Side-chain preferences of a minibinder against a Parcubacteria polymerase beta domain protein

A helical phenylalanine is the most distinctive residue of the site considered here, on the polymerase beta domain protein region protein from the Parcubacteria group. Its partner is a 94-residue minibinder, altered by one mutation at a time, with each variant compared against the best design so far, called the working design. All structures and effects on binding described here are inferred by computation, and none has been measured.

The target sequence is: MKIVEIRRKTAPVFEAYNVKFAGLFGSYARGKPGTRSDIDIAVILGPDADLFDFVGLKLDLRKVLKKPVDLVTYRTMYPYVKRSAKRGMKKLYGQTAH

The starting binder sequence is: SLEEKKEKVKQSLRDFIKELEGNVDFLVEKMKNIFKASSLEEIEEILQIIFVSFFQIEAGKIKVPTEEPTKETLKEIQEKARKLAKEVYKKMQQ

Modelled complex:
Amino acid sequence: MKIVEIRRKTAPVFEAYNVKFAGLFGSYARGKPGTRSDIDIAVILGPDADLFDFVGLKLDLRKVLKKPVDLVTYRTMYPYVKRSAKRGMKKLYGQTAH
Amino acid sequence: SLEEKKEKVKQSLRDFIKELEGNVDFLVEKMKNIFKASSLEEIEEILQIIFVSFFQIEAGKIKVPTEEPTKETLKEIQEKARKLAKEVYKKMQQ
């Protein structure tokens, strides 16, 4: 599954959850996923979103992509993961807060 | 220390679970309206995902190096999720 297809399938879900930003990182962003690789997505949610919205988003992304999704909030990533992710991140939705 | 930070995350998780145990009606509403869950098995699985997600988010907030729960923490999550799912399911049948 290529980034154009991921972007197309996920955009309606990000819109439904009022996502501010979503970025693809990890093996799918590098174009070298294994057959069992998770799709790594970092998000920035709106100010009114809570944990239940986050879990709902994760589950709906898994449905449209039909693959395991590793969803993280941009704010809570470790610094070294954040640096590595930023180097290879591909935008899926919205605009960065930086 | 790292072990102190890990223990703080586990305590935050326990506090969060306790808060939800005291508000089953809130969880019934979430299962119906966000997750569209109706079976005991679905509710249990969703609660496990919620608790793991809470753990990961809290670990990230205080910069714990690993975002995955230990085997012991996962067992606690599973036990608490099962117990709470039974209460939520029972309430949904009323």

In the starting model, that phenylalanine, target Phe52, is surrounded by Leu20 from the binder's first helix, Phe26, Leu27, Lys30, Ile34 and Phe35 from its second, and Ile50 from its third. The neighbouring target residues Leu51, Phe54, Val55, Gly56 and Leu59 extend this nonpolar surface. Elsewhere, a binder loop running from Val64 to Glu67 lies against target Tyr78.

On a first reading of the prediction, Glu67 to Lys in the binder loop seems neutral for binding. Both side chains rest against target Tyr78, and the lysine adds a hydrogen bond to the backbone of target Thr76. Neither that bond nor the reversed charge appears to matter much, and the starting design is retained.

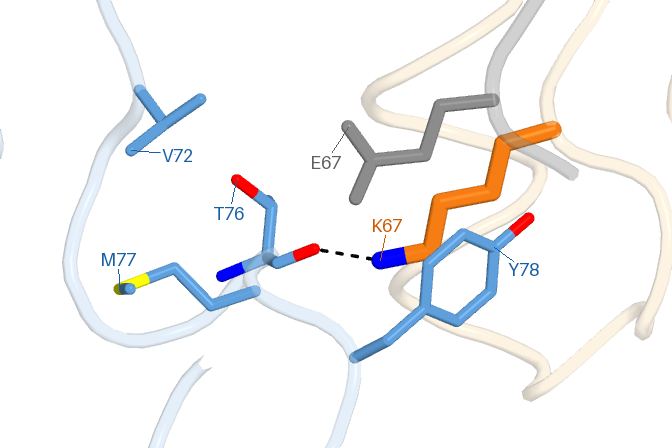
Binder Glu67 to Lys, with the old side chain in gray, the new one in orange, and target Val72, Thr76, Met77 and Tyr78 in blue. The close-ups each come from a single predicted structure, whose polar contacts are dashed; the text follows the consensus of the predictions, so the two can differ.

Given Ile57 to Ser in the binder's third helix, the model expects essentially unaltered binding. The isoleucine only grazes target Leu51 and Thr76, and the smaller, polar serine still grazes Thr76. There is probably little packing to lose, and the mutation is not carried forward.

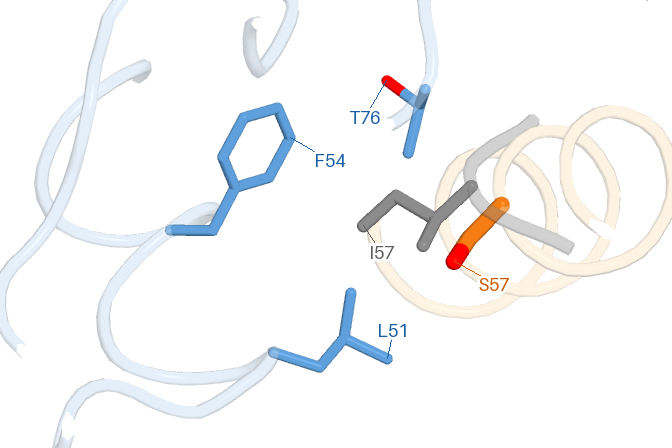
Binder Ile57 to Ser, with target Leu51, Phe54 and Thr76.

Val64 to Glu in the binder loop likely leaves complex formation unaffected, according to the calculation. The valine has a backbone hydrogen bond to target Tyr78, whereas the glutamate makes no lasting contact with the target. This suggests that the bond contributes little, and the working design stays as it is.

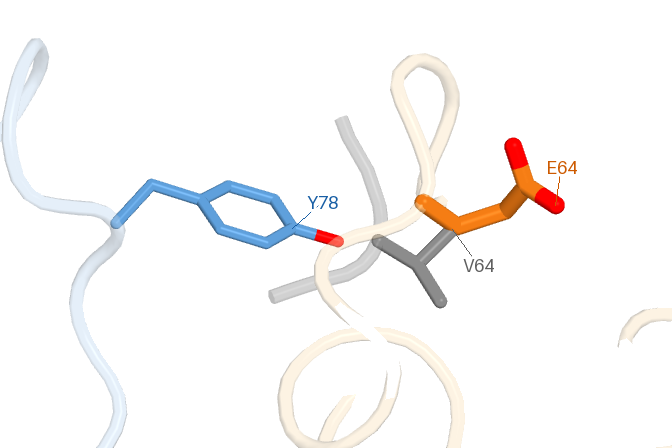
Binder Val64 to Glu, beside target Tyr78.

Val64 to Tyr, when placed in the working design, leaves predicted binding about where it was. The backbone hydrogen bond again disappears, and the new residue merely brushes target Tyr78. Aromatic rings can stack, but these do not appear to do so, and valine is kept.

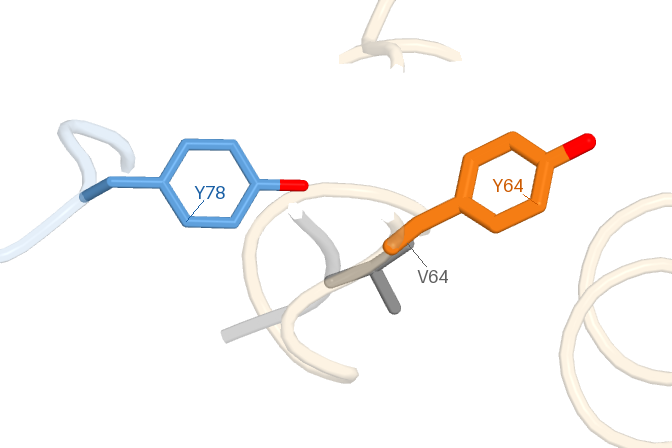
Binder Val64 to Tyr, beside target Tyr78.

At first sight, Lys30 to Met in the binder's second helix seems to hurt predicted binding severely. The lysine lies against target Phe52, but the methionine variant cannot be placed on the target with confidence, so its contacts are unknown. Methionine could in principle supply similar nonpolar packing, which hints that the lysine's charge matters, although the starting contacts do not establish this. The mutation is discarded.

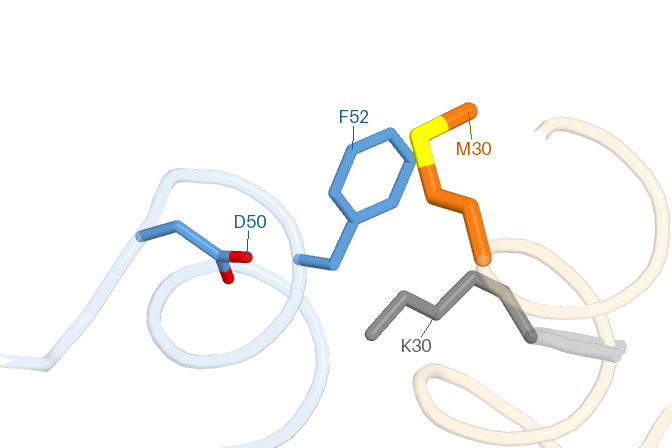
Binder Lys30 to Met, with the variant laid onto the earlier design's pose beside target Asp50 and Phe52.

With Val64 to Ile in the binder loop, the expected binding is much the same. Even this conservative mutation replaces the backbone hydrogen bond with a glancing contact to target Tyr78, and binder Glu67 ceases to pack against that ring. The loop seems able to loosen at little cost, and the working design is unchanged.

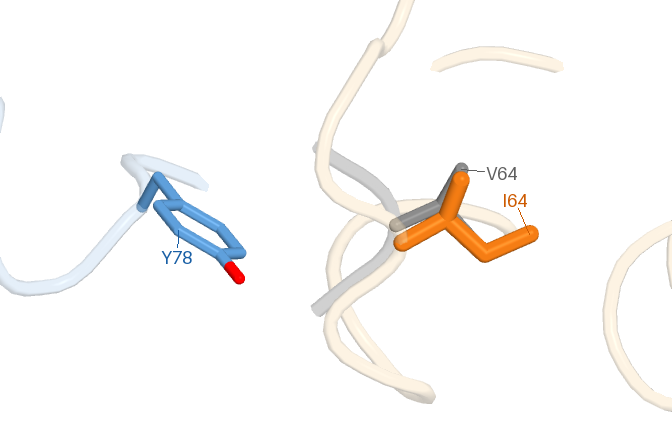
Binder Val64 to Ile, beside target Tyr78.

Leu27 to Lys in the binder's second helix is predicted to disfavor complex formation strongly. The leucine forms part of the nonpolar wall around target Phe52, and with lysine no reliable arrangement of the complex emerges. A charge here may be costly to bury, or may disturb the packing of the binder's own helices. Leucine remains.

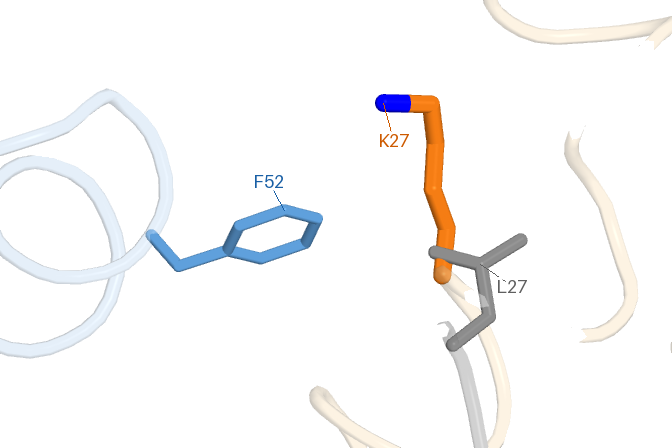
Binder Leu27 to Lys, beside target Phe52.

Phe35 to Tyr, introduced into the second helix of the working design, shifts computed binding favorably. The ring keeps its packing against target Phe52, Val55, Gly56 and Leu59, and the residue gains a hydrogen bond to the backbone of Phe52. Binder Phe16 also comes to rest on target Phe52. The added hydroxyl plausibly satisfies a polar backbone group within an otherwise nonpolar patch, without giving up aromatic surface. This variant becomes the working design.

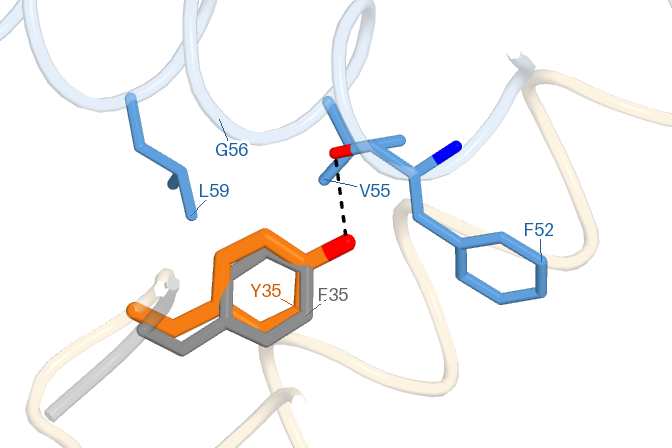
Binder Phe35 to Tyr, with target Phe52, Val55, Gly56 and Leu59.

A brief look at Val64 to Asn in the binder loop suggests no real change in predicted binding. The backbone hydrogen bond to target Tyr78 gives way to a marginal contact. Acidic, aromatic, branched and amide replacements have now all fared alike, implying that the target asks little of this position. The mutation is not adopted.

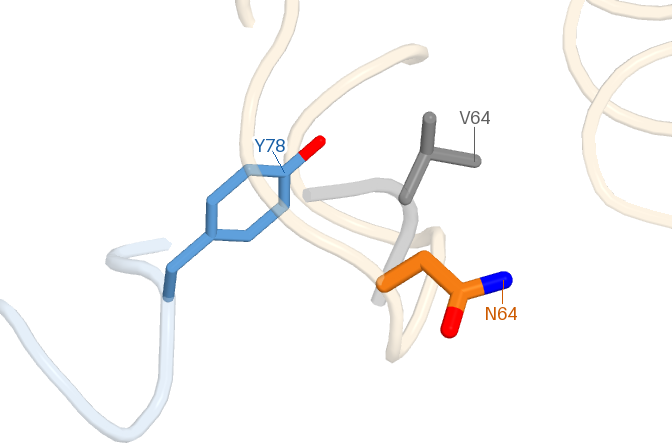
Binder Val64 to Asn, beside target Tyr78.

Given Glu45 to Leu in the binder's third helix, the model expects diminished binding. In the working design the glutamate forms a salt bridge with target Arg62, while the leucine finds no stable partner. The backbone hydrogen bond between binder Val64 and target Tyr78 is also lost, but earlier variants shed it without penalty. The missing charge pair is therefore the likelier cause, and glutamate is retained.

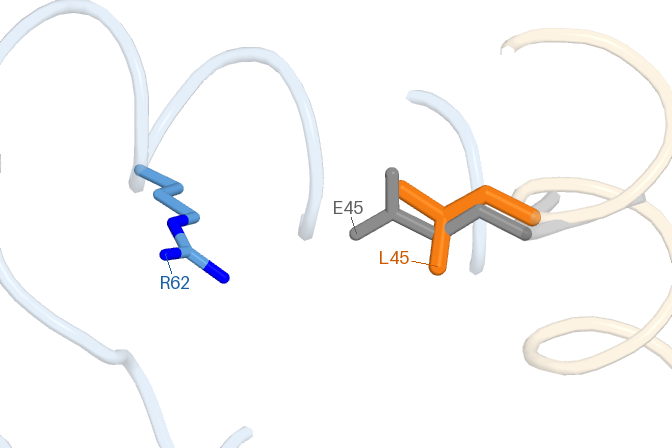
Binder Glu45 to Leu, beside target Arg62.

Ile34 to Lys in the binder's second helix likely favors complex formation, as modelled. In the current working design, the isoleucine only skims target Phe52 and Asp53. Lysine packs against both and forms a salt bridge with Asp53, its long hydrocarbon stem and charged tip apparently suiting a place where a ring adjoins an acid. Binder Phe16 and Tyr35 lose their packing against target Phe52, but the gains seem to outweigh this. Lys34 joins Tyr35 in the working design.

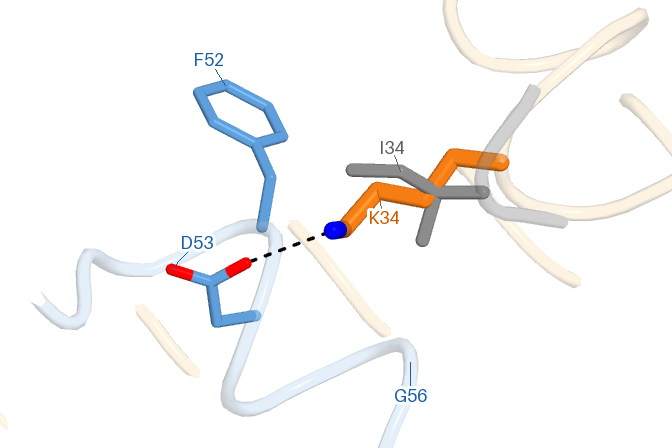
Binder Ile34 to Lys, with target Phe52, Asp53 and Gly56.

Thr66 to Ser, when placed in the loop of the working design, leaves computed binding roughly as before. The threonine's backbone hydrogen bond to target Tyr78 disappears, the serine holds no persistent contact, and binder Ile57 loses the packing it has by now acquired against target Thr76. These contacts too appear dispensable, and the mutation is set aside.

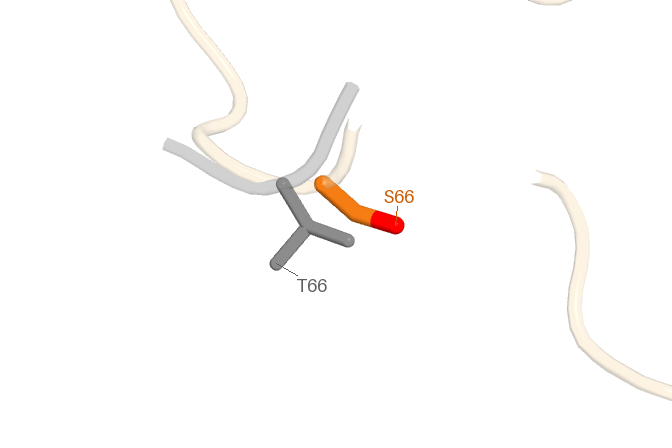
Binder Thr66 to Ser, with no target residue near enough to be drawn.

On first inspection, Tyr35 to Ile in the binder's second helix seems to hurt modelled binding greatly. The tyrosine hydrogen bonds to the backbone of target Phe52 and covers Val55, Gly56 and Leu59, whereas isoleucine scarcely reaches Phe52 and Leu59. A short, branched side chain probably cannot fill the space over the glycine as a flat ring does. New contacts elsewhere do not compensate: binder Leu27 meets target Phe52, binder Ile50 meets target Leu51, and binder Lys30 forms a salt bridge with target Asp50. Tyrosine stays.

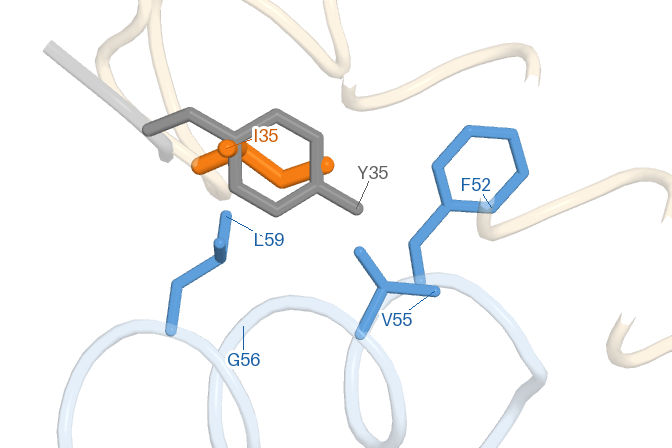
Binder Tyr35 to Ile, with target Phe52, Val55, Gly56 and Leu59.

With Ile46 to Phe in the binder's third helix, binding is expected to be much diminished. The isoleucine sits against target Leu59, while the phenylalanine also reaches Phe52, Val55 and Gly56, and the binder shifts on the target. Binder Leu20 and Leu27 gain packing against target Phe52, and binder Glu42 forms a salt bridge with target Lys63. However, binder Phe16, Lys34 and Tyr35 lose their packing against target Leu51, Phe52 and Val55, respectively. The larger ring may compete for the surface Tyr35 already occupies, so that added contacts accompany a poorer fit. The mutation is rejected.

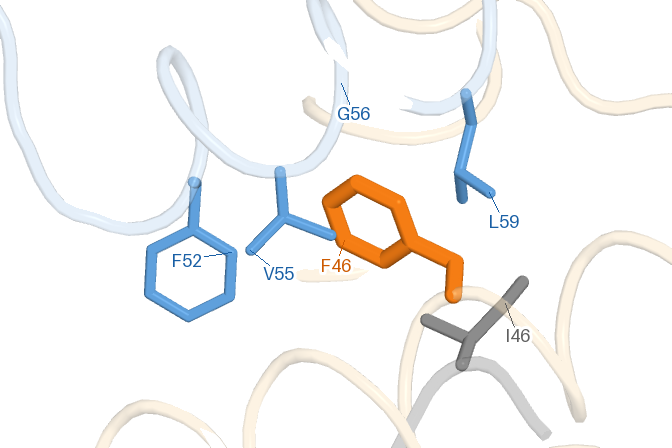
Binder Ile46 to Phe, with target Phe52, Val55, Gly56 and Leu59.

Tyr35 to Gln in the binder's second helix likely disfavors complex formation, and by a large predicted margin. Glutamine preserves the hydrogen bond to the backbone of target Phe52 and packs against that residue, but gives up Val55, Gly56 and Leu59. Added packing of binder Leu27 on target Phe52 and binder Ile49 on target Leu59 does not rescue it, nor does a salt bridge from binder Lys30 to target Asp50. Taken with the phenylalanine and isoleucine results, this suggests that the ring provides the main benefit and the hydrogen bond supplements it. The working design keeps Tyr35.

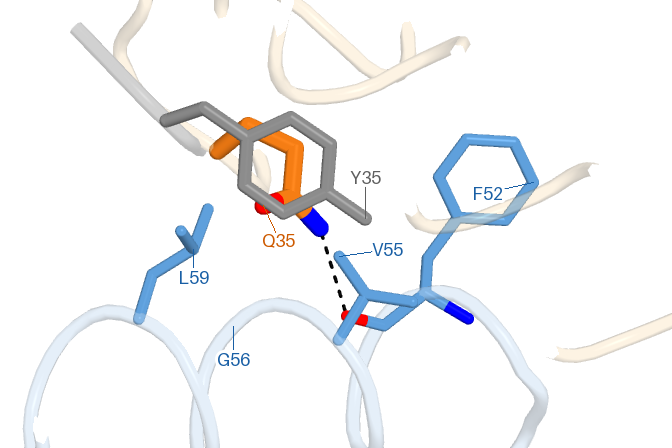
Binder Tyr35 to Gln, with target Phe52, Val55, Gly56 and Leu59.

Gln56 to Arg, placed in the third helix of the working design, shifts predicted binding favorably. The glutamine makes only faint contact with target Thr76, whereas arginine forms a salt bridge with Asp70 on a target strand. Its length and positive charge presumably let it engage an acid that the glutamine leaves unused. Binder Ile57 loses its packing against target Thr76, a loss tolerated earlier, and the mutation is carried forward.

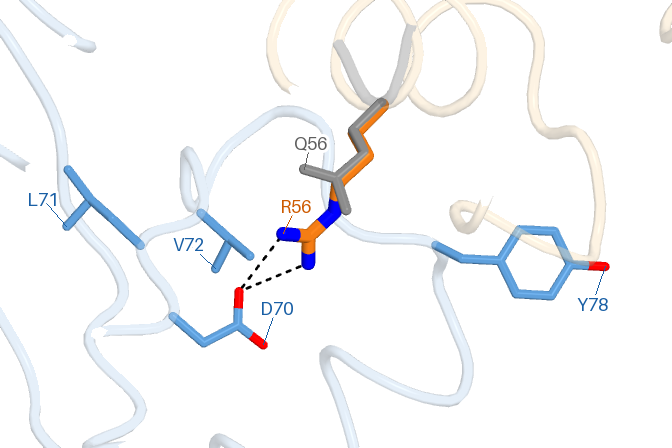
Binder Gln56 to Arg, with target Asp70, Leu71, Val72 and Tyr78.

The best design overall thus combines Phe35 to Tyr, Ile34 to Lys and Gln56 to Arg. It is predicted to bind far better than the starting design, and its interface is modelled with confidence.

Its sequence is: SLEEKKEKVKQSLRDFIKELEGNVDFLVEKMKNKYKASSLEEIEEILQIIFVSFFRIEAGKIKVPTEEPTKETLKEIQEKARKLAKEVYKKMQQ

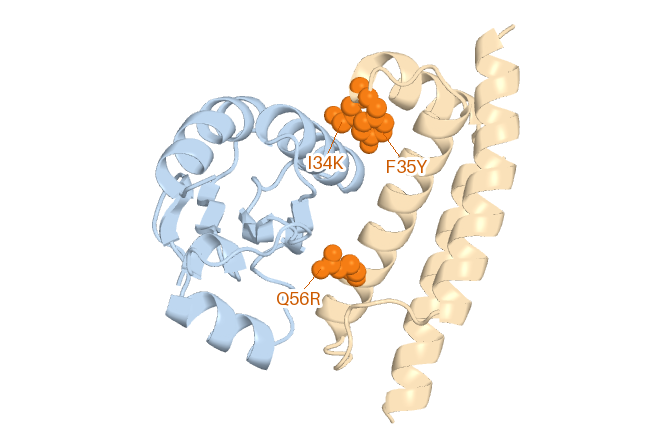
The whole final complex, with the target in pale blue, the binder in pale orange, and the mutated binder side chains Lys34, Tyr35 and Arg56 as orange spheres.

The predictions favor a binder that covers the nonpolar helical surface around target Phe52 with closely fitted side chains. Binder position 35 calls for an aromatic ring over target Val55, Gly56 and Leu59, preferably tyrosine, which also bonds to the Phe52 backbone. The binder's Phe16, Phe26, Ile46, Ile49, Ile50, Ser53 and Phe54, together with the stem of Lys30, complete the packing. Around this patch the predictions favor complementary charges, pairing binder Lys34 with target Asp53, binder Glu45 with target Arg62, and binder Arg56 with target Asp70.

On the same evidence, the changes to avoid in the binder are removing the ring at position 35, enlarging Ile46 to phenylalanine, putting lysine in place of Leu27, and exchanging Lys30 or Glu45 for the nonpolar residues tried. Binder position 57 and loop positions 64, 66 and 67 tolerate every replacement tested but gain from none. Predicted binding appears to rest chiefly on the fit against the target helix and on the salt bridges that flank it.